# Substitutions in a minibinder against HypA

The target was hydrogenase maturation factor HypA, from the Terrabacteria group.

Target sequence: MHEYSIAARVAEIVRAASREHNRRVLSATVAVGPLSMVVPELLYEAWASVTANSELAGAELRIEHVPVRAVCLDCGHETESYTPFVECASCGSLRLKLQSGHELDVLHADLEDAPEDASGDCAAADRHRQ

Starting minibinder sequence: VSEEDYEQIFAAASYLVEKKGLRDLEEIIEKAVEEYGLEELKSEEFLRKAREKFRDYYFREYGIPQ

The two are predicted to dock like this:
Amino acid sequence: MHEYSIAARVAEIVRAASREHNRRVLSATVAVGPLSMVVPELLYEAWASVTANSELAGAELRIEHVPVRAVCLDCGHETESYTPFVECASCGSLRLKLQSGHELDVLHADLEDAPEDASGDCAAADRHRQ
Amino acid sequence: VSEEDYEQIFAAASYLVEKKGLRDLEEIIEKAVEEYGLEELKSEEFLRKAREKFRDYYFREYGIPQ
């Protein structure tokens, strides 16, 4: 299942961050756009399955929904939608230049607080790049 | 043909499913290509790959059979 493969990849990414910083993962945040073809409910289920018998057990999956942002190629009007079915809000055209909405990226992991002397500024360094 | 082309067609196809009520996957993809103006990308291989990429999503979200 597509969502299971995604959850497994997210788990590997955040597990690596946990091991690098020797801190437990509290949550993982993933950016998901409507054009990624991901069904959020299935991704939550896959996450629970992938993490249930691992060091990630109990870690929360958080989804940040990224809208489709598009510019109409016929009239220039900008349209935003949280669904994949998008038309120009001004003229009804389907000829859209898609600016966003394809996202499927690990944004960051939230780790347990480190011991005081180790915690400095490392939280920002744990963010996963896109 | 790029992943961006498949994304463009997926958006158009999703409009046809949701707003026009189309429920035949091959028809949906063919009309999406025609209506979006990507006729120059229309090929047997593109249509086959688009069908493979989209079918699981539309089955799960709309119950559209393959």

All structures and binding outcomes described here were predicted by a model rather than measured.

## Helix 1 and the edge of helix 3

Trial 1 made K19→E in binder helix 1, where the lysine lay against target F85. The modelled interaction became weaker, and the starting design remained the reference, the best design so far on which each trial was built. E19 only grazed F85, although binder R60 gained a salt bridge to target E41. Lysine's longer aliphatic stem probably covered the aromatic ring better than glutamate could.

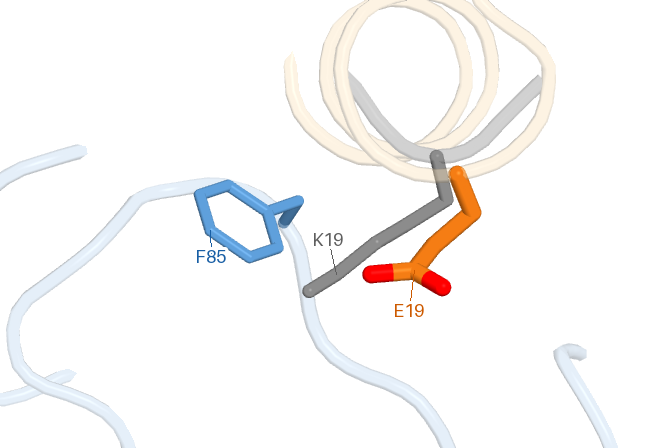
Binder K19→E beside target F85, with the old side chain in gray, the new one in orange and the target in blue. These views use one predicted model apiece and draw its polar contacts as dashes; the text goes by what most predictions agree on, which may be fewer bonds.

Trial 2 introduced R60→K in helix 3, where the arginine formed a salt bridge with target E3 and rested on target L42. This substitution was expected to enhance affinity, and the variant became the reference. K60 lay against both V39 and L42 of the target. The slimmer side chain may have fitted this hydrophobic patch better while keeping a positive charge near E3.

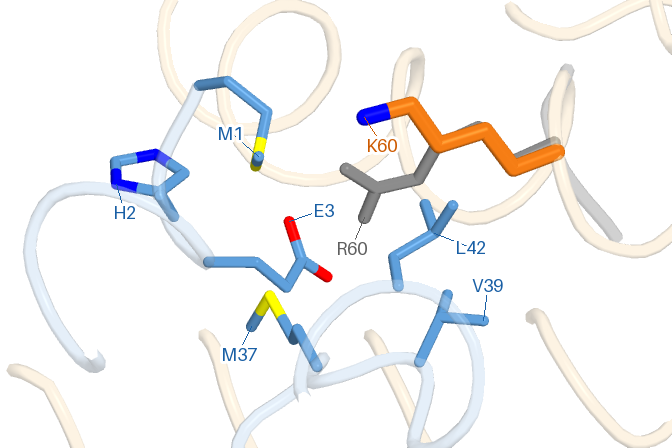
Binder R60→K with target E3, M37, V39 and L42.

In trial 3, E7→Y replaced a helix 1 glutamate that contacted target H102. By the model, the variant was far less likely to bind, and it was dropped. It could not be placed reliably on the target, so the tyrosine's contacts were unknown. A bulky, rigid ring may have been hard to accommodate beside H102.

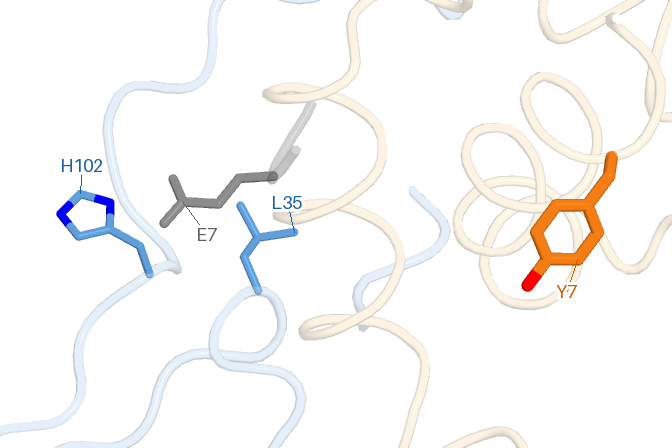
Binder E7→Y, overlaid on the earlier design's pose, with target L35 and H102.

Trial 4 tested E18→A at a helix 1 position that leaned on target F85. Predicted affinity fell, and E18 was retained. The alanine still touched F85, so no lost partner accounted for the result, though a methyl group plausibly covered less of the ring than the longer glutamate had.

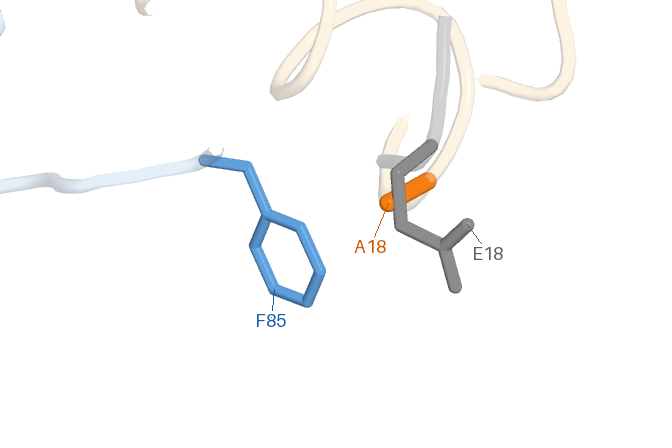
Binder E18→A next to target F85.

Trial 5 reversed a charge with E7→R, at the glutamate adjoining target H102. The modelled interaction was essentially unchanged, and the reference stayed as it was. R7 also lay against H102. Because opposite charges performed alike, this contact probably depended more on side-chain packing than on electrostatics.

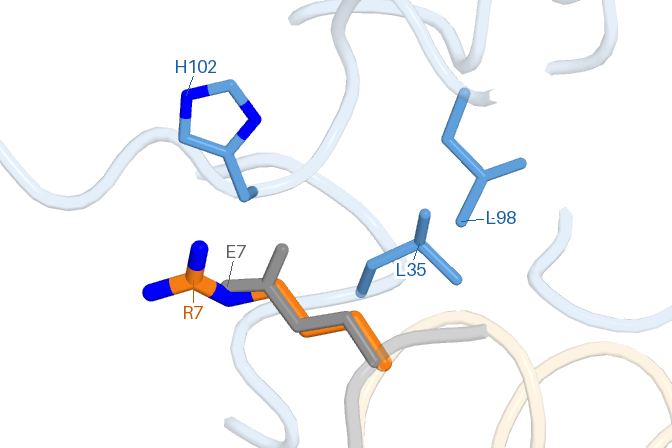
Binder E7→R with target L35, L98 and H102.

Trial 6 made L16→F at a helix 1 position with no consistent target contact. The model found the variant about as likely to bind as the reference, and it was not adopted. F16 did reach target L94, but this added hydrophobic contact apparently brought little net benefit.

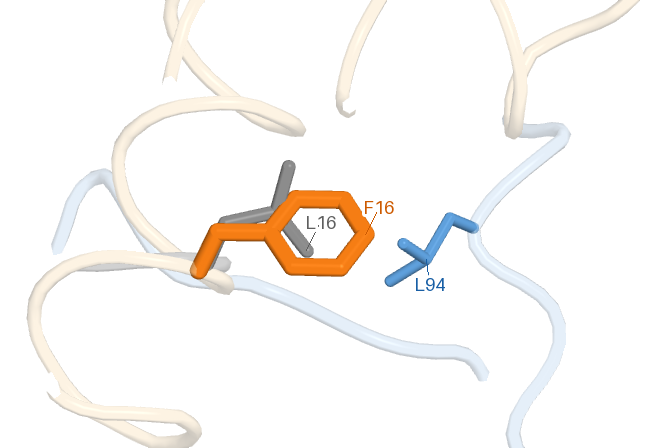
Binder L16→F and target L94.

## The contacts at target M37 and R95

In trial 7, F54→M replaced a helix 3 ring that sat against target M37. The substitution was expected to reduce affinity sharply and was discarded. M54 made only glancing contact with M37. Methionine side chains pack well on aromatic faces, and a flexible chain, although still hydrophobic, probably could not supply the same broad surface.

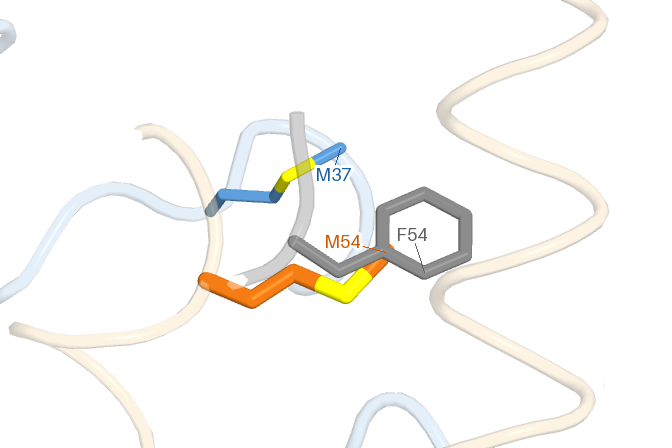
Binder F54→M beside target M37.

Trial 8 introduced Y36→V in helix 2, where the reference's tyrosine rested on target R95. The modelled interaction became much stronger, and this variant, carrying K60 and V36, became the reference. V36 formed a hydrogen bond to R95 through its backbone. Since a valine side chain cannot hydrogen-bond, its likely contribution was steric: removing the large ring may have let the end of helix 2 settle closer to the target loop.

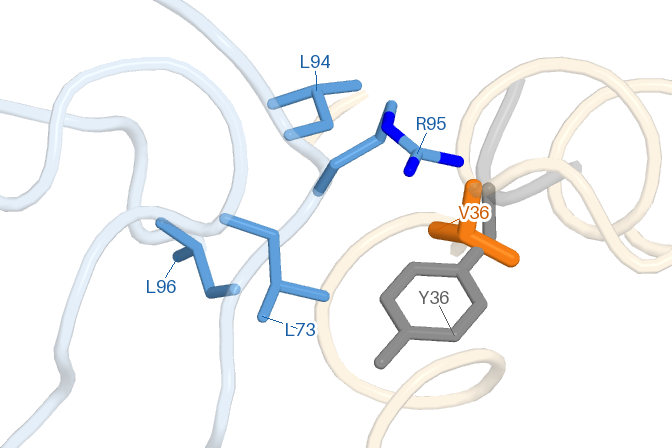
Binder Y36→V with target L73, L94, R95 and L96.

Trial 9 combined E4→A + Y57→F. In helix 1, E4 formed a salt bridge with target K97, while Y57 in helix 3 contacted target M37 and V39. Predicted affinity dropped steeply, and neither substitution was kept. A4 had no persistent partner, whereas F57 preserved the tyrosine's contacts and also reached target P84. The lost salt bridge was a plausible cause, but its effect could not be separated from that of the missing hydroxyl.

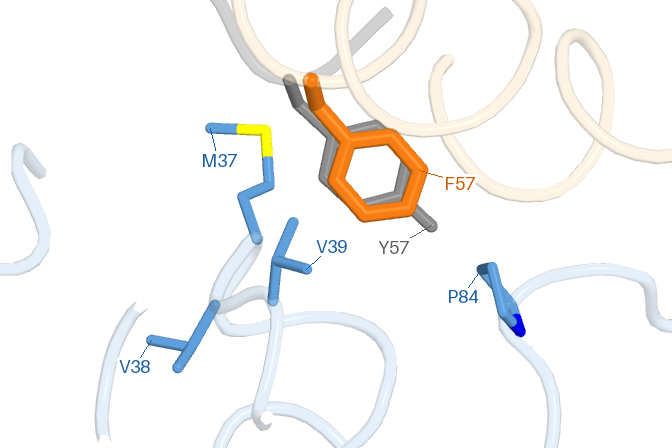
Binder Y57→F with target M37, V38, V39 and P84.

## The face of helix 1 and nearby positions

Trial 10 paired K19→G + G37→M. Binder K19 lay on target F85, and G37, in a binder loop, brushed target R95. The pair left the design far less likely to bind, by the model, and was set aside. No dependable bound arrangement emerged. Glycine at position 19 removed a contacting side chain and may have destabilized the helix, while methionine at position 37 may have hindered a turn that needed glycine's flexibility. Either could have been responsible.

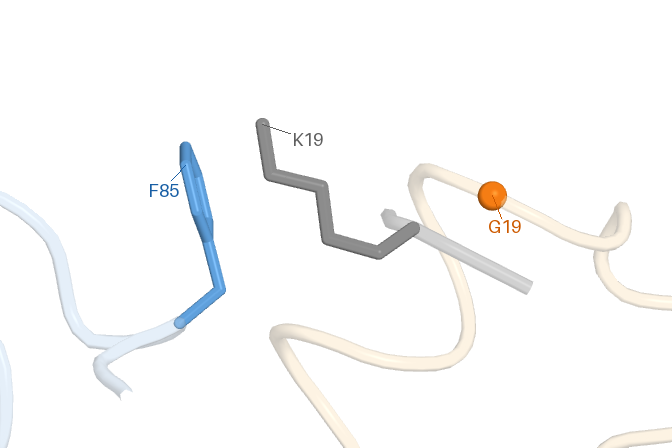
Binder K19→G, superimposed on the earlier design's pose, with target F85.

Trial 11 made Q8→D + A11→L in helix 1. Q8 hydrogen-bonded to the backbone of target L96, and A11 lightly touched target L35, P84, F85, V86 and L98. The modelled interaction weakened greatly, so the reference was retained. D8 made no stable contact, and L11 pressed on L35. Binder E7 lost target H102, and binder Y15 lost its packing and hydrogen bond with target E87. Meanwhile, binder K19 gained a salt bridge to E87, and binder D56 met target L42. These scattered changes suggested that the larger leucine had shifted the binder, although the lost Q8 hydrogen bond could also have mattered.

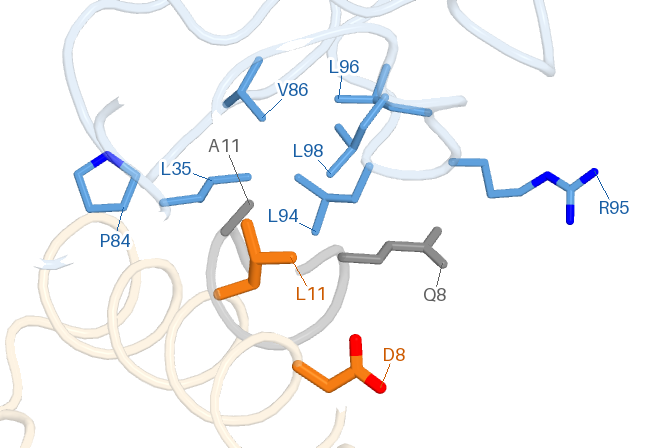
Binder Q8→D + A11→L with target L35, P84, V86, L96 and L98.

In trial 12, E4→K + S14→A altered both the partner of target K97 and a helix 1 serine nestled against target P84 and F85. Together they were expected to reduce affinity severely, and both were rejected. The model gave no trustworthy placement from which to read contacts. K4 may have been repelled by K97, but a contribution from the loss of the serine hydroxyl could not be excluded.

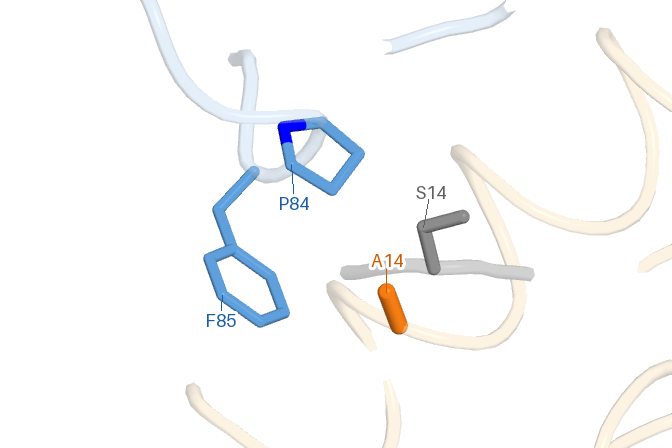
Binder S14→A beside target P84 and F85.

Trial 13 combined A11→L + Y15→R. Binder A11 sat loosely among target L35, L98 and the P84–V86 loop. Binder Y15 contacted target F85, E87 and L94 and hydrogen-bonded to E87. By the model, binding became much less likely, and the pair was not carried forward. L11 again met L35, while R15 kept F85 and L94 but did not engage E87, despite its complementary charge. Binder Q8 lost its hydrogen bond to target L96, and binder E35 left target L94, while binder E7 gained a hydrogen bond to target H102. As in trial 11, binder K19 and D56 picked up target E87 and L42, respectively. This recurrence pointed to a shift caused by the shared leucine, though neither trial tested it alone.

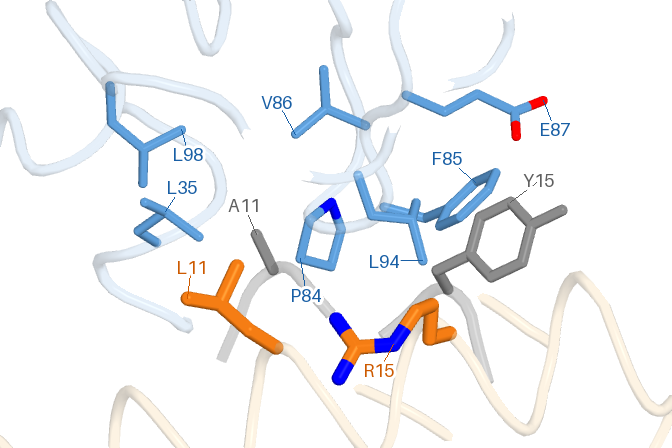
Binder A11→L + Y15→R with target L35, F85, E87, L94 and L98.

## Around target M37, L35 and H102

Trial 14 tested Y57→I at the helix 3 tyrosine that lay across target M37 and V39. The modelled interaction grew weaker, and Y57 stayed. I57 touched the same residues, so the contacts alone did not explain the loss. A β-branched side chain may have covered the patch less fully than a flat ring.

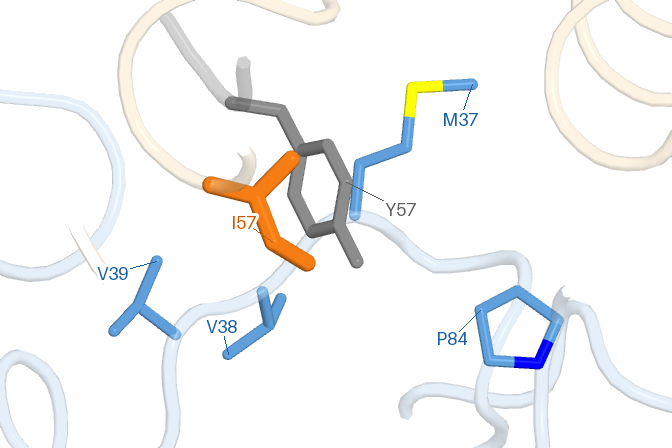
Binder Y57→I with target M37, V38, V39 and P84.

Trial 15 introduced A11→D at the alanine loosely enclosed by target L35, P84, F85, V86 and L98. A large reduction in affinity was predicted, and the reference was unchanged. The variant's position on the target was too uncertain to assign contacts. Burying a carboxylate among these nonpolar residues would probably have stripped it of water without offering a charged partner.

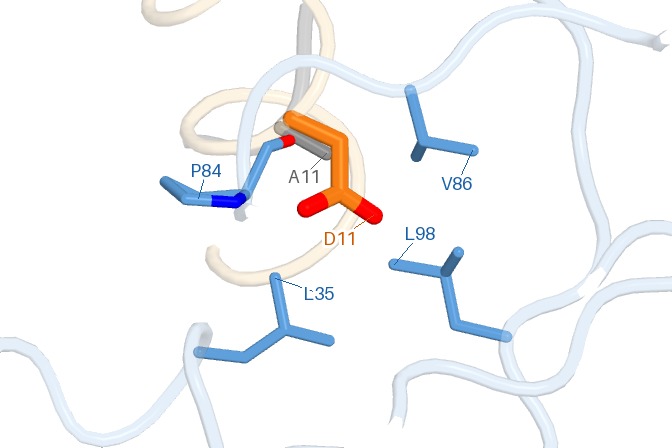
Binder A11→D, overlaid on the earlier design's pose, with target L35, P84, V86 and L98.

Trial 16 made E7→L + E35→A. In helix 1, E7 lay against target H102, and in helix 2, E35 rested on target L94. The variant was more likely to bind, by the model, and became the reference. L7 maintained the H102 contact, while A35 only skimmed target L94 and R95. Leucine may have offered the histidine a better nonpolar surface, and alanine may have favored the helix or relieved crowding beside binder V36. The gain could not be assigned to either alone.

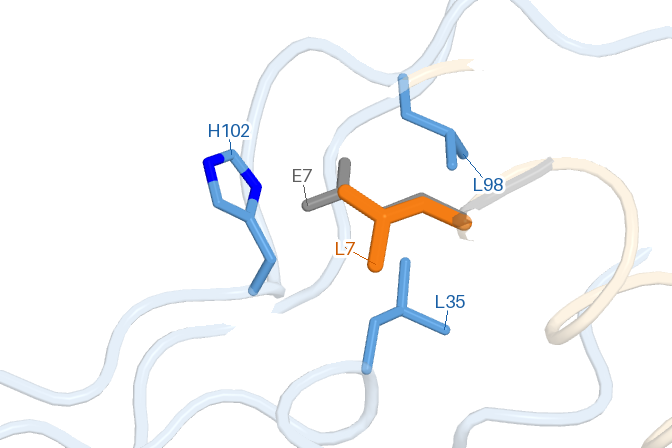
Binder E7→L with target L35, L98 and H102.

## The interface as a whole

The best design overall carried E7→L + E35→A + Y36→V + R60→K. Its modelled interaction was much stronger than that of the starting design, and its interface was predicted with confidence. In this complex, binder K60 formed a salt bridge with target E3 while still touching V39 and L42, and binder A12 lay against target L94.

Final sequence: VSEEDYLQIFAAASYLVEKKGLRDLEEIIEKAVEAVGLEELKSEEFLRKAREKFRDYYFKEYGIPQ

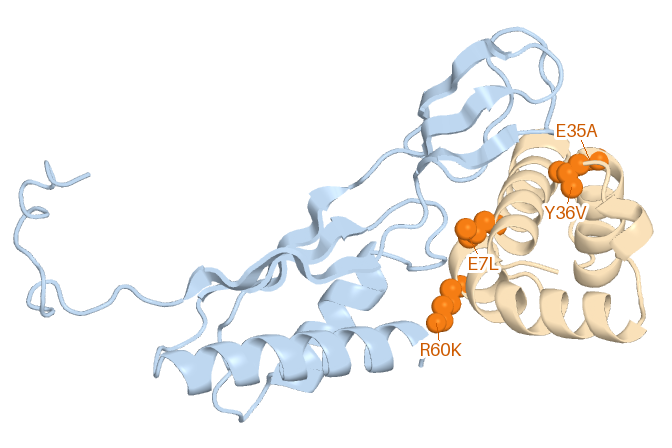
The whole final complex, with the target in pale blue, the binder in pale orange and side chains that differ from the start as orange spheres.

The predictions favored a helix 1 that fitted closely along the target's hydrophobic loops. Binder F10 covered target L35 and M37, while binder S14, Y15, E18 and K19 gathered around target F85, with the longer side chains preferred at positions 18 and 19. Polar contacts ran from binder E4 to target K97, from binder Q8 to the target L96 backbone and from binder Y15 to target E87, although none of these residues was substituted alone. Position 11 appeared to need a small, uncharged residue. Position 7, beside target H102, accepted glutamate, arginine or leucine.

On helix 2, the predictions favored compact side chains near target L94 and R95, most clearly valine at position 36. On helix 3, they favored aromatic rings at positions 54 and 57 against target M37, and lysine over arginine at position 60. They argued against removing those rings, placing tyrosine at position 7 or putting aspartate at position 11. Less directly, the paired substitutions also argued against enlarging position 11 or giving up the acidic residue at position 4.